# Designing a minibinder against a bacterial DUF4440 protein

The target is a bacterial DUF4440 domain-containing protein. The site considered here is a mostly helical surface, with neighboring loops and a stretch of strand, where charged and nonpolar side chains mingle.

Target sequence: MTAPQSDRGTGEREQFLRWLEGTLHAAELALHDGDAEPRRALWSRQEPVSVLGAWRTAIGQEEVGALFTDLGRSFSECTSYSFELLAYDVVGDMAYTAGLEHTSTSVDGEPRTYTLRATQVYRREDGAWRVVHRHGDTVVVEPAATPVSPPEWAATTTGGGSA

Starting minibinder, 89 residues: MIDYPELELRFPDGSTVTIAAHRAKDGLVRLYGVLVYDDDDDPDVLNVKDPRSRGADLAEAAARFRRESRSPLFREALRAFLRELERAQ

Folding the sequences together gives this model.
Amino acid sequence: MTAPQSDRGTGEREQFLRWLEGTLHAAELALHDGDAEPRRALWSRQEPVSVLGAWRTAIGQEEVGALFTDLGRSFSECTSYSFELLAYDVVGDMAYTAGLEHTSTSVDGEPRTYTLRATQVYRREDGAWRVVHRHGDTVVVEPAATPVSPPEWAATTTGGGSA
Amino acid sequence: MIDYPELELRFPDGSTVTIAAHRAKDGLVRLYGVLVYDDDDDPDVLNVKDPRSRGADLAEAAARFRRESRSPLFREALRAFLRELERAQ
């Protein structure tokens, strides 16, 4: 059995990237397969936290928690998820990523394939990376285009969160 | 809410595998693997393979995972993951 070895040449940046592509990626698969708990567990337990989502804004622990509950209910049958990383940095205990999320899953039982532009901000808390902020929006090909229909719980309003 | 067990292994060639499992609200155990490795042609590119499985329990999910994974690194990581969970029980 080959055990992994600590790589002294790997910096904080490489460690962050591998966490992103491994741990966070696994949690994203779970979320899009209908279980939001792994993704929710990677969010900060402190305040403030925030999401500026394509369908809903959530500010603070209560609203972010409610959002993940609703997302878990809406997603099922994920067939693919990937994050195309376009930019990132790690500075001390803070990091950010910006890129494209390519997702194929079912939303409220309807198969969808879509891309979101996503920026996330992370803070190292007690030795572990946590998400503190996410901005995710549709890719606009022309000014009025919206390539993904909102899930049922978001259909009455767009871009707004409630407390 | 149930904590989400996971294990990350780093291999001598720089590849990493993350194995994670949890029991979802539907009662099924879900098992996810994520292999990250360097591209042969472009050292600035990371490649990802992410097989997954479901089962009524962890043993069933693991058996299905073994059939779906294409890399011996996934089998090695799964073995280590299951051993770690047994130690934690």

Every structure and binding outcome here comes from prediction, and none has been measured.

## R10H+Y32R

The starting binder has no reliable placement on the target, so its Arg10 and Tyr32, in the first and third strands, have no assignable partners. What do histidine and arginine do there?

The pair is computed to be unfavorable and is dropped. The variant cannot be placed reliably either, so contacts offer no explanation.

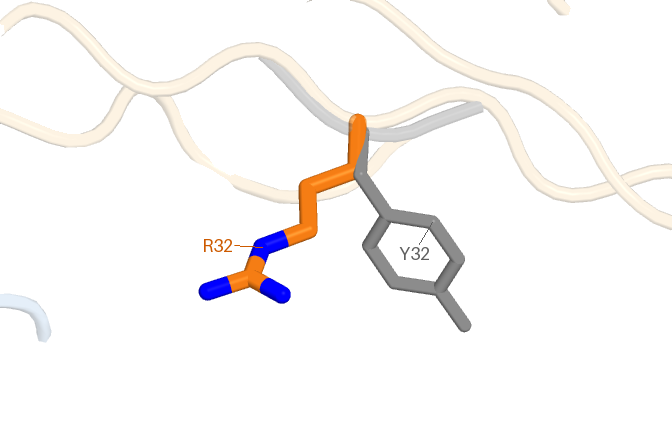
Y32R, with the old binder laid onto the new pose, the old side chain gray and the new orange; target residues, otherwise blue, are too distant to draw. Each close-up shows one of several predicted models, with close polar atoms joined by dashes; the text follows the consensus of the predictions, so the two can differ.

## L46Y+P51A

Binder Leu46 and Pro51, in the fourth strand, likewise have no known partners. How do tyrosine and alanine fare?

The modelled interface improves, and this becomes the best design so far. Tyr46 rests against target Leu17 and Arg18, while Ala51 makes no lasting contact. The ring may supply an anchor, or removing proline may regularize the strand; the effects cannot be separated.

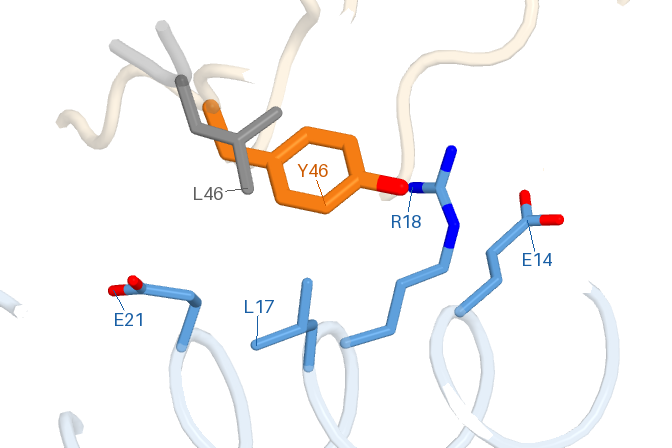
L46Y with target Glu14, Leu17, Arg18 and Glu21.

## M1E+V34I

Binder Met1 grazes target Glu37, and Val34, in the third strand, lies against target Gly22, His25 and Ala26. What follows from an acidic first residue and a slightly larger isoleucine?

Predicted affinity is about the same, and neither replacement is kept. Glu1 has no steady partner, and Ile34 covers the same patch as valine, suggesting room for an extra carbon. Elsewhere, binder Lys25 gains a hydrogen bond to the backbone of target Gly72, while binder Thr16 loses its bond to target Arg18.

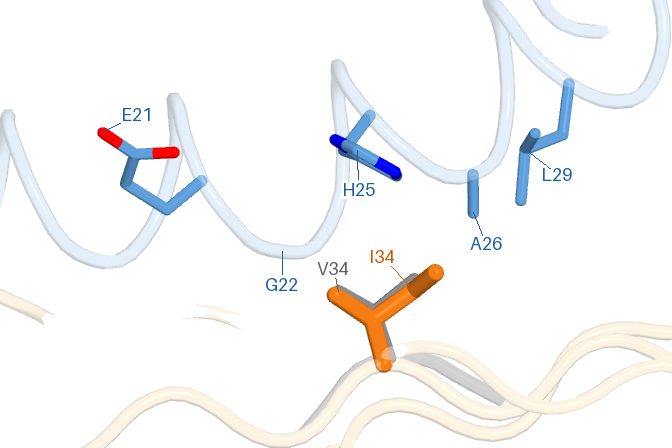
V34I with target Glu21, Gly22, His25, Ala26 and Leu29.

## Y4L

Tyr4, in a binder loop, leans on target Pro38. Does exchanging its ring for leucine matter?

The modelled interface is about as good as before, and tyrosine stays. Leu4 makes no consistent contact, and the bond from binder Thr16 to target Arg18 again disappears. Neither interaction seems essential in this design.

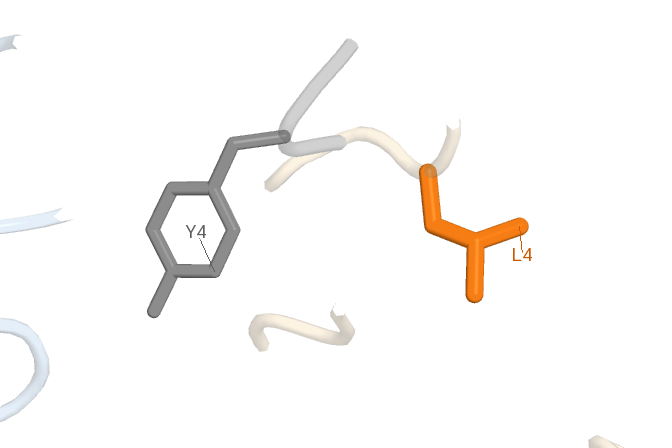
Y4L, with the old binder laid onto the new pose and no target residue near enough to draw.

## R10M+A20L

Binder Arg10 forms a salt bridge with target Glu14 but sits near the like charge of target Arg18. Ala20, in the binder's second strand, has no steady partner. What happens with methionine and leucine?

The variant is predicted to bind more tightly, and both are carried forward. Met10 brushes target Arg18, and Leu20 reaches target Ala26 and Pro38. Binder Arg30 gains a salt bridge to target Asp33, although binder Tyr4 loses its packing and Thr16 its hydrogen bond. Relieved repulsion, added nonpolar burial or both may account for the gain.

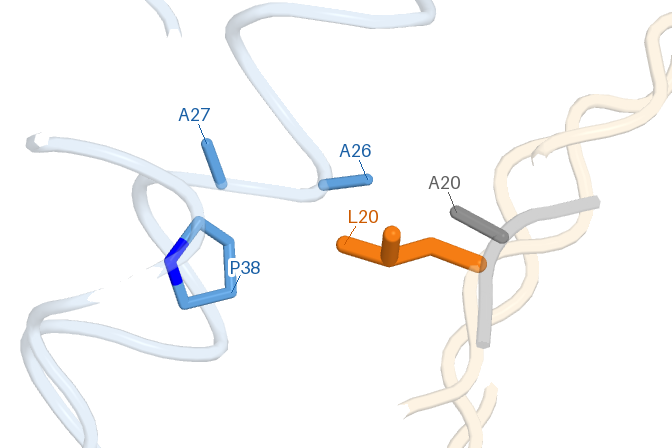
A20L with target Ala26, Ala27 and Pro38.

## H22V

His22, in the binder's second strand, hydrogen-bonds to target Asp35 and lies against both it and Pro38. How does valine, whose side chain cannot hydrogen-bond, compare?

This lone replacement is expected to enhance affinity greatly, and it is kept. Val22 still meets target Asp35, and binder Tyr4 now settles against target Glu37, Pro38 and Ala41, though binder Arg30 loses its salt bridge. A less polar, strand-favoring residue may let this region seat better, outweighing the lost bonds.

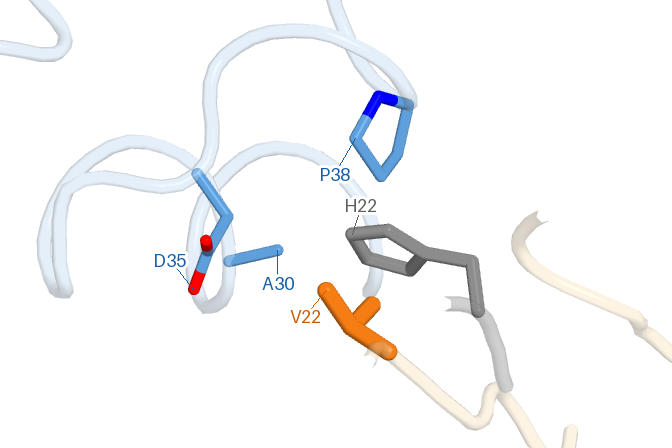
H22V with target Ala30, Asp35 and Pro38.

## Y4F+R52Y

Binder Tyr4 now touches target Glu37, Pro38 and Ala41, while Arg52, in the fourth strand, hydrogen-bonds to the backbone of target Cys78. What if the first loses its hydroxyl and the second becomes aromatic?

The modelled interface deteriorates sharply, and the pair is discarded. The binder no longer has a credible placement. Tyrosine may be unable to reproduce arginine's backbone bond, but this variant alone cannot assign the blame.

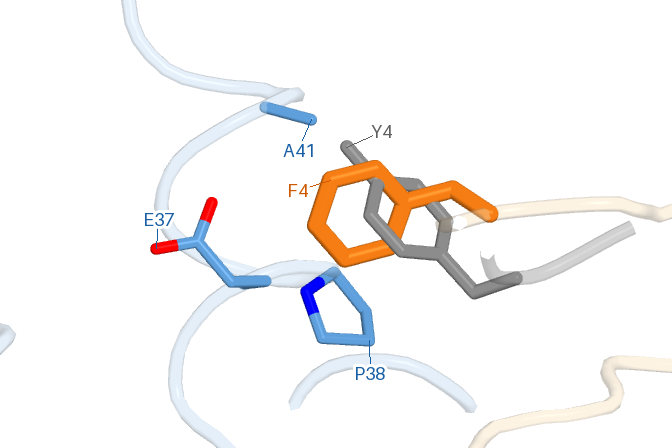
Y4F with target Glu37, Pro38 and Ala41.

## Y46I+D50H

Binder Tyr46 covers target Leu17 and Arg18; along the same strand, Asp50 hydrogen-bonds to target His25 and touches target Leu29. What comes of isoleucine and histidine here?

The variant is predicted to bind far more weakly and is set aside. Ile46 retains only target Leu17, and His50 still bonds to target His25 but leans on it instead of Leu29. Binder Arg30 and Tyr32 lose their packing against target Asp33, as does binder Val48 against His25, while binder Asp38 approaches the like-charged target Glu14. Such scattered changes suggest that the whole sheet sits less well.

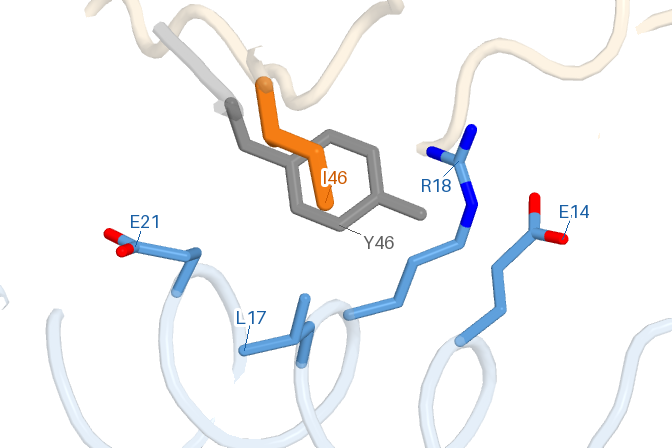
Y46I with target Glu14, Leu17, Arg18 and Glu21.

## E6D+R52P

Glu6, in the binder's first strand, skims target Thr23, and binder Arg52 bonds to the backbone of target Cys78. What do a shorter acid and a proline bring?

They are computed to be strongly unfavorable and are not kept. No dependable binding arrangement remains. Proline is the likelier cause, since it removes arginine's hydrogen-bond donors and tends to disrupt strands, though Asp6 may contribute.

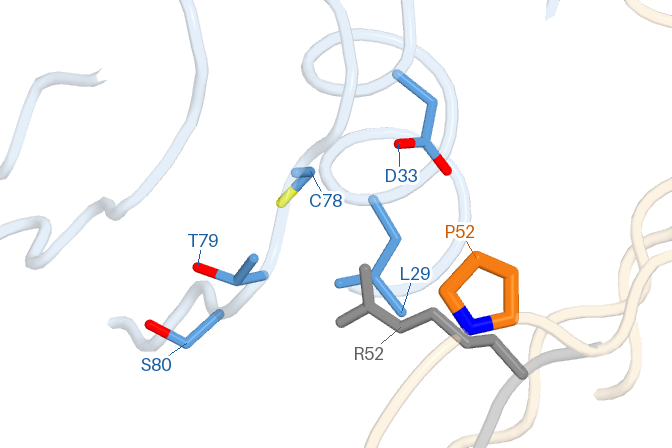
R52P, with the variant laid onto the earlier design's pose, beside target Leu29, Asp33, Cys78, Thr79 and Ser80.

## R54K

Arg54, in the binder's fourth strand, forms a salt bridge with target Glu77. Does it matter which residue carries the positive charge?

Expected affinity hardly moves, and arginine stays. Lys54 holds no steady contact, so the bridge probably contributes little, as is common for exposed ion pairs.

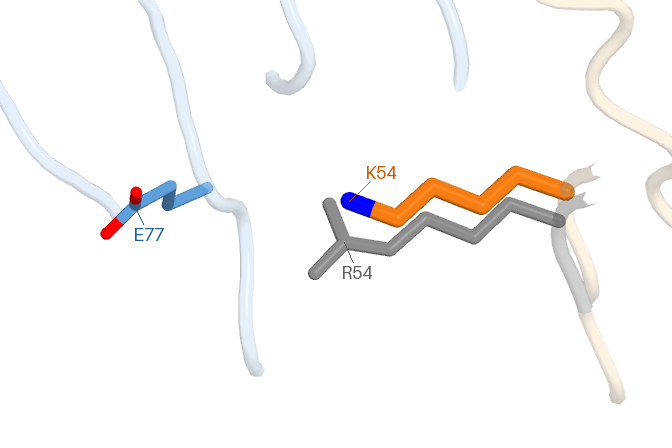
R54K with target Glu77.

## L20A+V34A

Binder Leu20 meets target Ala26 and Pro38, and binder Val34 meets target Gly22, His25 and Ala26. What is the effect of alanine at both positions?

The pair is expected to reduce affinity greatly and is dropped. The binder cannot be positioned with confidence, plausibly because methyl groups are too short to cover the patch around target Ala26. An earlier design docks with Ala20, which hints that trimming Val34 adds to the damage.

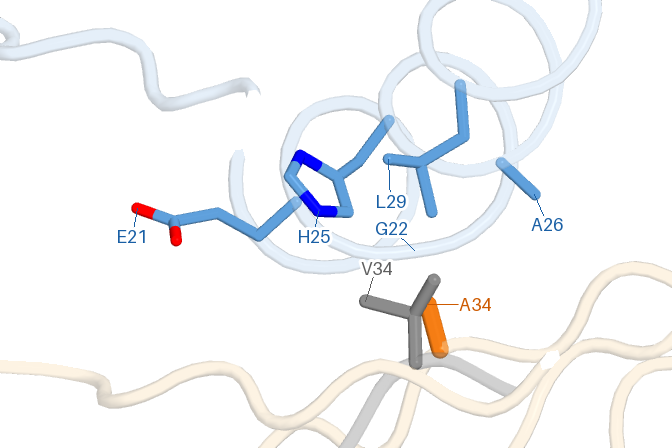
V34A with target Glu21, Gly22, His25, Ala26 and Leu29.

## S15A

Ser15, in the binder's second strand, only grazes target Arg18. Does its hydroxyl count?

The replacement is computed to be neutral and is not adopted. Ala15 makes the same glancing contact, so the hydroxyl appears dispensable.

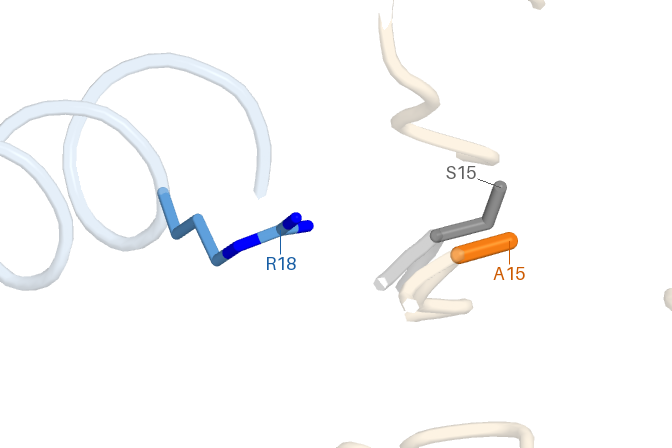
S15A with target Arg18.

## M10R+L20P

Binder Met10 lightly touches target Arg18, while binder Leu20 rests on target Ala26 and Pro38. What happens when arginine returns, accompanied by proline?

The variant is predicted to bind much more weakly and is discarded. It has no trustworthy placement. Earlier designs dock with Arg10, so suspicion falls mainly on proline, which removes leucine's bulk and may distort the strand.

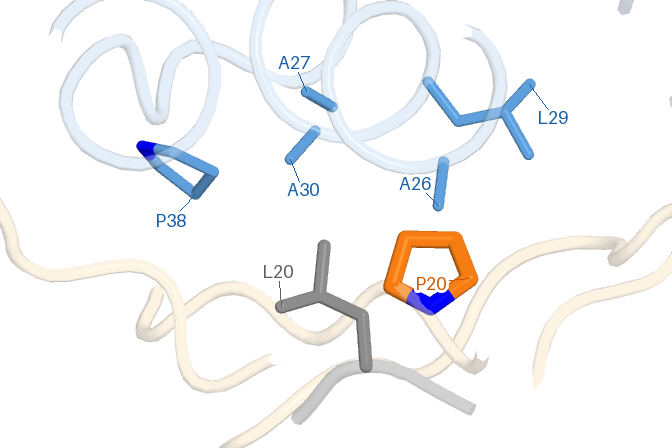
L20P, with the variant laid onto the earlier design's pose, beside target Ala26, Ala27, Leu29, Ala30 and Pro38.

## Y4F+V22L

Binder Tyr4 lies against target Glu37, Pro38 and Ala41, and binder Val22 against target Asp35. How do phenylalanine and leucine compare?

Predicted affinity is essentially unchanged, and the best design so far stands. Leu22 touches target Asp35 and Pro38, Phe4 has no stable contact, and binder Arg30 slips off target Asp33. Leucine's reach may offset those losses. Since Phe4 is tolerated here, R52Y becomes the likelier culprit in Y4F+R52Y.

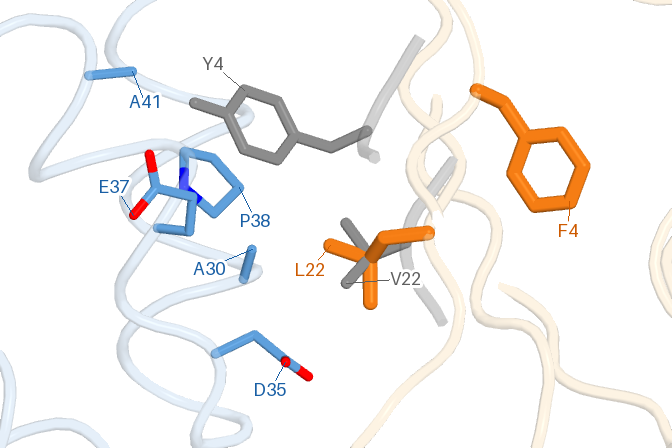
Y4F+V22L with target Ala30, Asp35, Glu37, Pro38 and Ala41.

## T16S+V48N

Thr16, in the binder's second strand, brushes target Arg18, and Val48, in the fourth, sits against target Glu21 and His25. What do serine and a polar amide do?

The modelled interface improves, and both are kept. Ser16 still only brushes target Arg18, whereas Asn48 hydrogen-bonds to the backbone and side chain of target Glu21 and to target His25, against which it also rests. Binder Met10 closes on target Arg18, and binder Tyr46 gains a hydrogen bond to target Glu14. Matching an amide to polar neighbors probably explains the gain, though it is not tested alone.

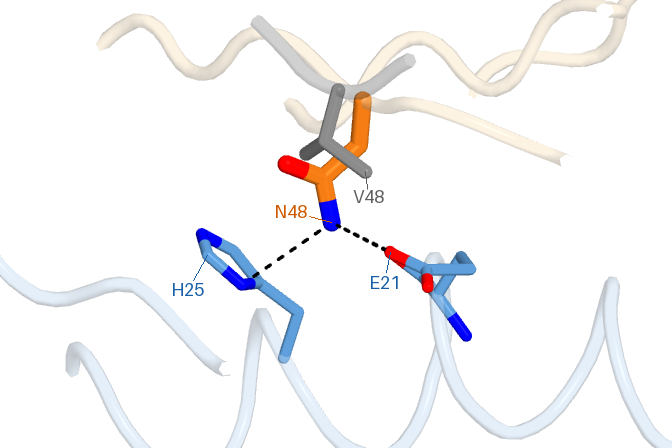
V48N with target Glu21 and His25.

## R10M+T16S+A20L+H22V+L46Y+V48N+P51A

These replacements make up the best design overall, which is predicted to bind far more tightly than the start, with a confidently modelled interface.

Final sequence: MIDYPELELMFPDGSSVTILAVRAKDGLVRLYGVLVYDDDDDPDVYNNKDARSRGADLAEAAARFRRESRSPLFREALRAFLRELERAQ

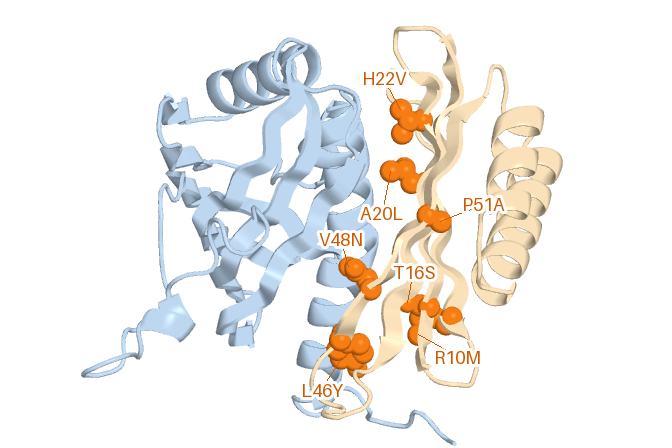
The final complex, with the target pale blue, the binder pale orange and side chains that differ from the start as orange spheres.

The predictions favor a binder whose strands lay aliphatic side chains over the target's helical surface: Leu20 and Val34 around target Ala26, and valine rather than histidine at position 22. Slightly larger residues appear tolerated at 22 and 34. They also favor designs with aromatic Tyr46 and uncharged Met10 beside target Arg18. Binder Tyr32 covers target Leu29 and Ala30 and bonds to target Asp33, although its contribution is never isolated.

Along the fourth strand, the predictions favor hydrogen-bonding side chains: Asn48 for target Glu21 and His25, Asp50 for target His25, and Arg52 for the backbone of target Cys78 and Thr79. Binder positions 1, 4, 15 and 54 seem more forgiving. On the evidence of paired replacements, the predictions argue against proline at 20 or 52, tyrosine at 52, alanine at both 20 and 34, and isoleucine at 46 together with histidine at 50.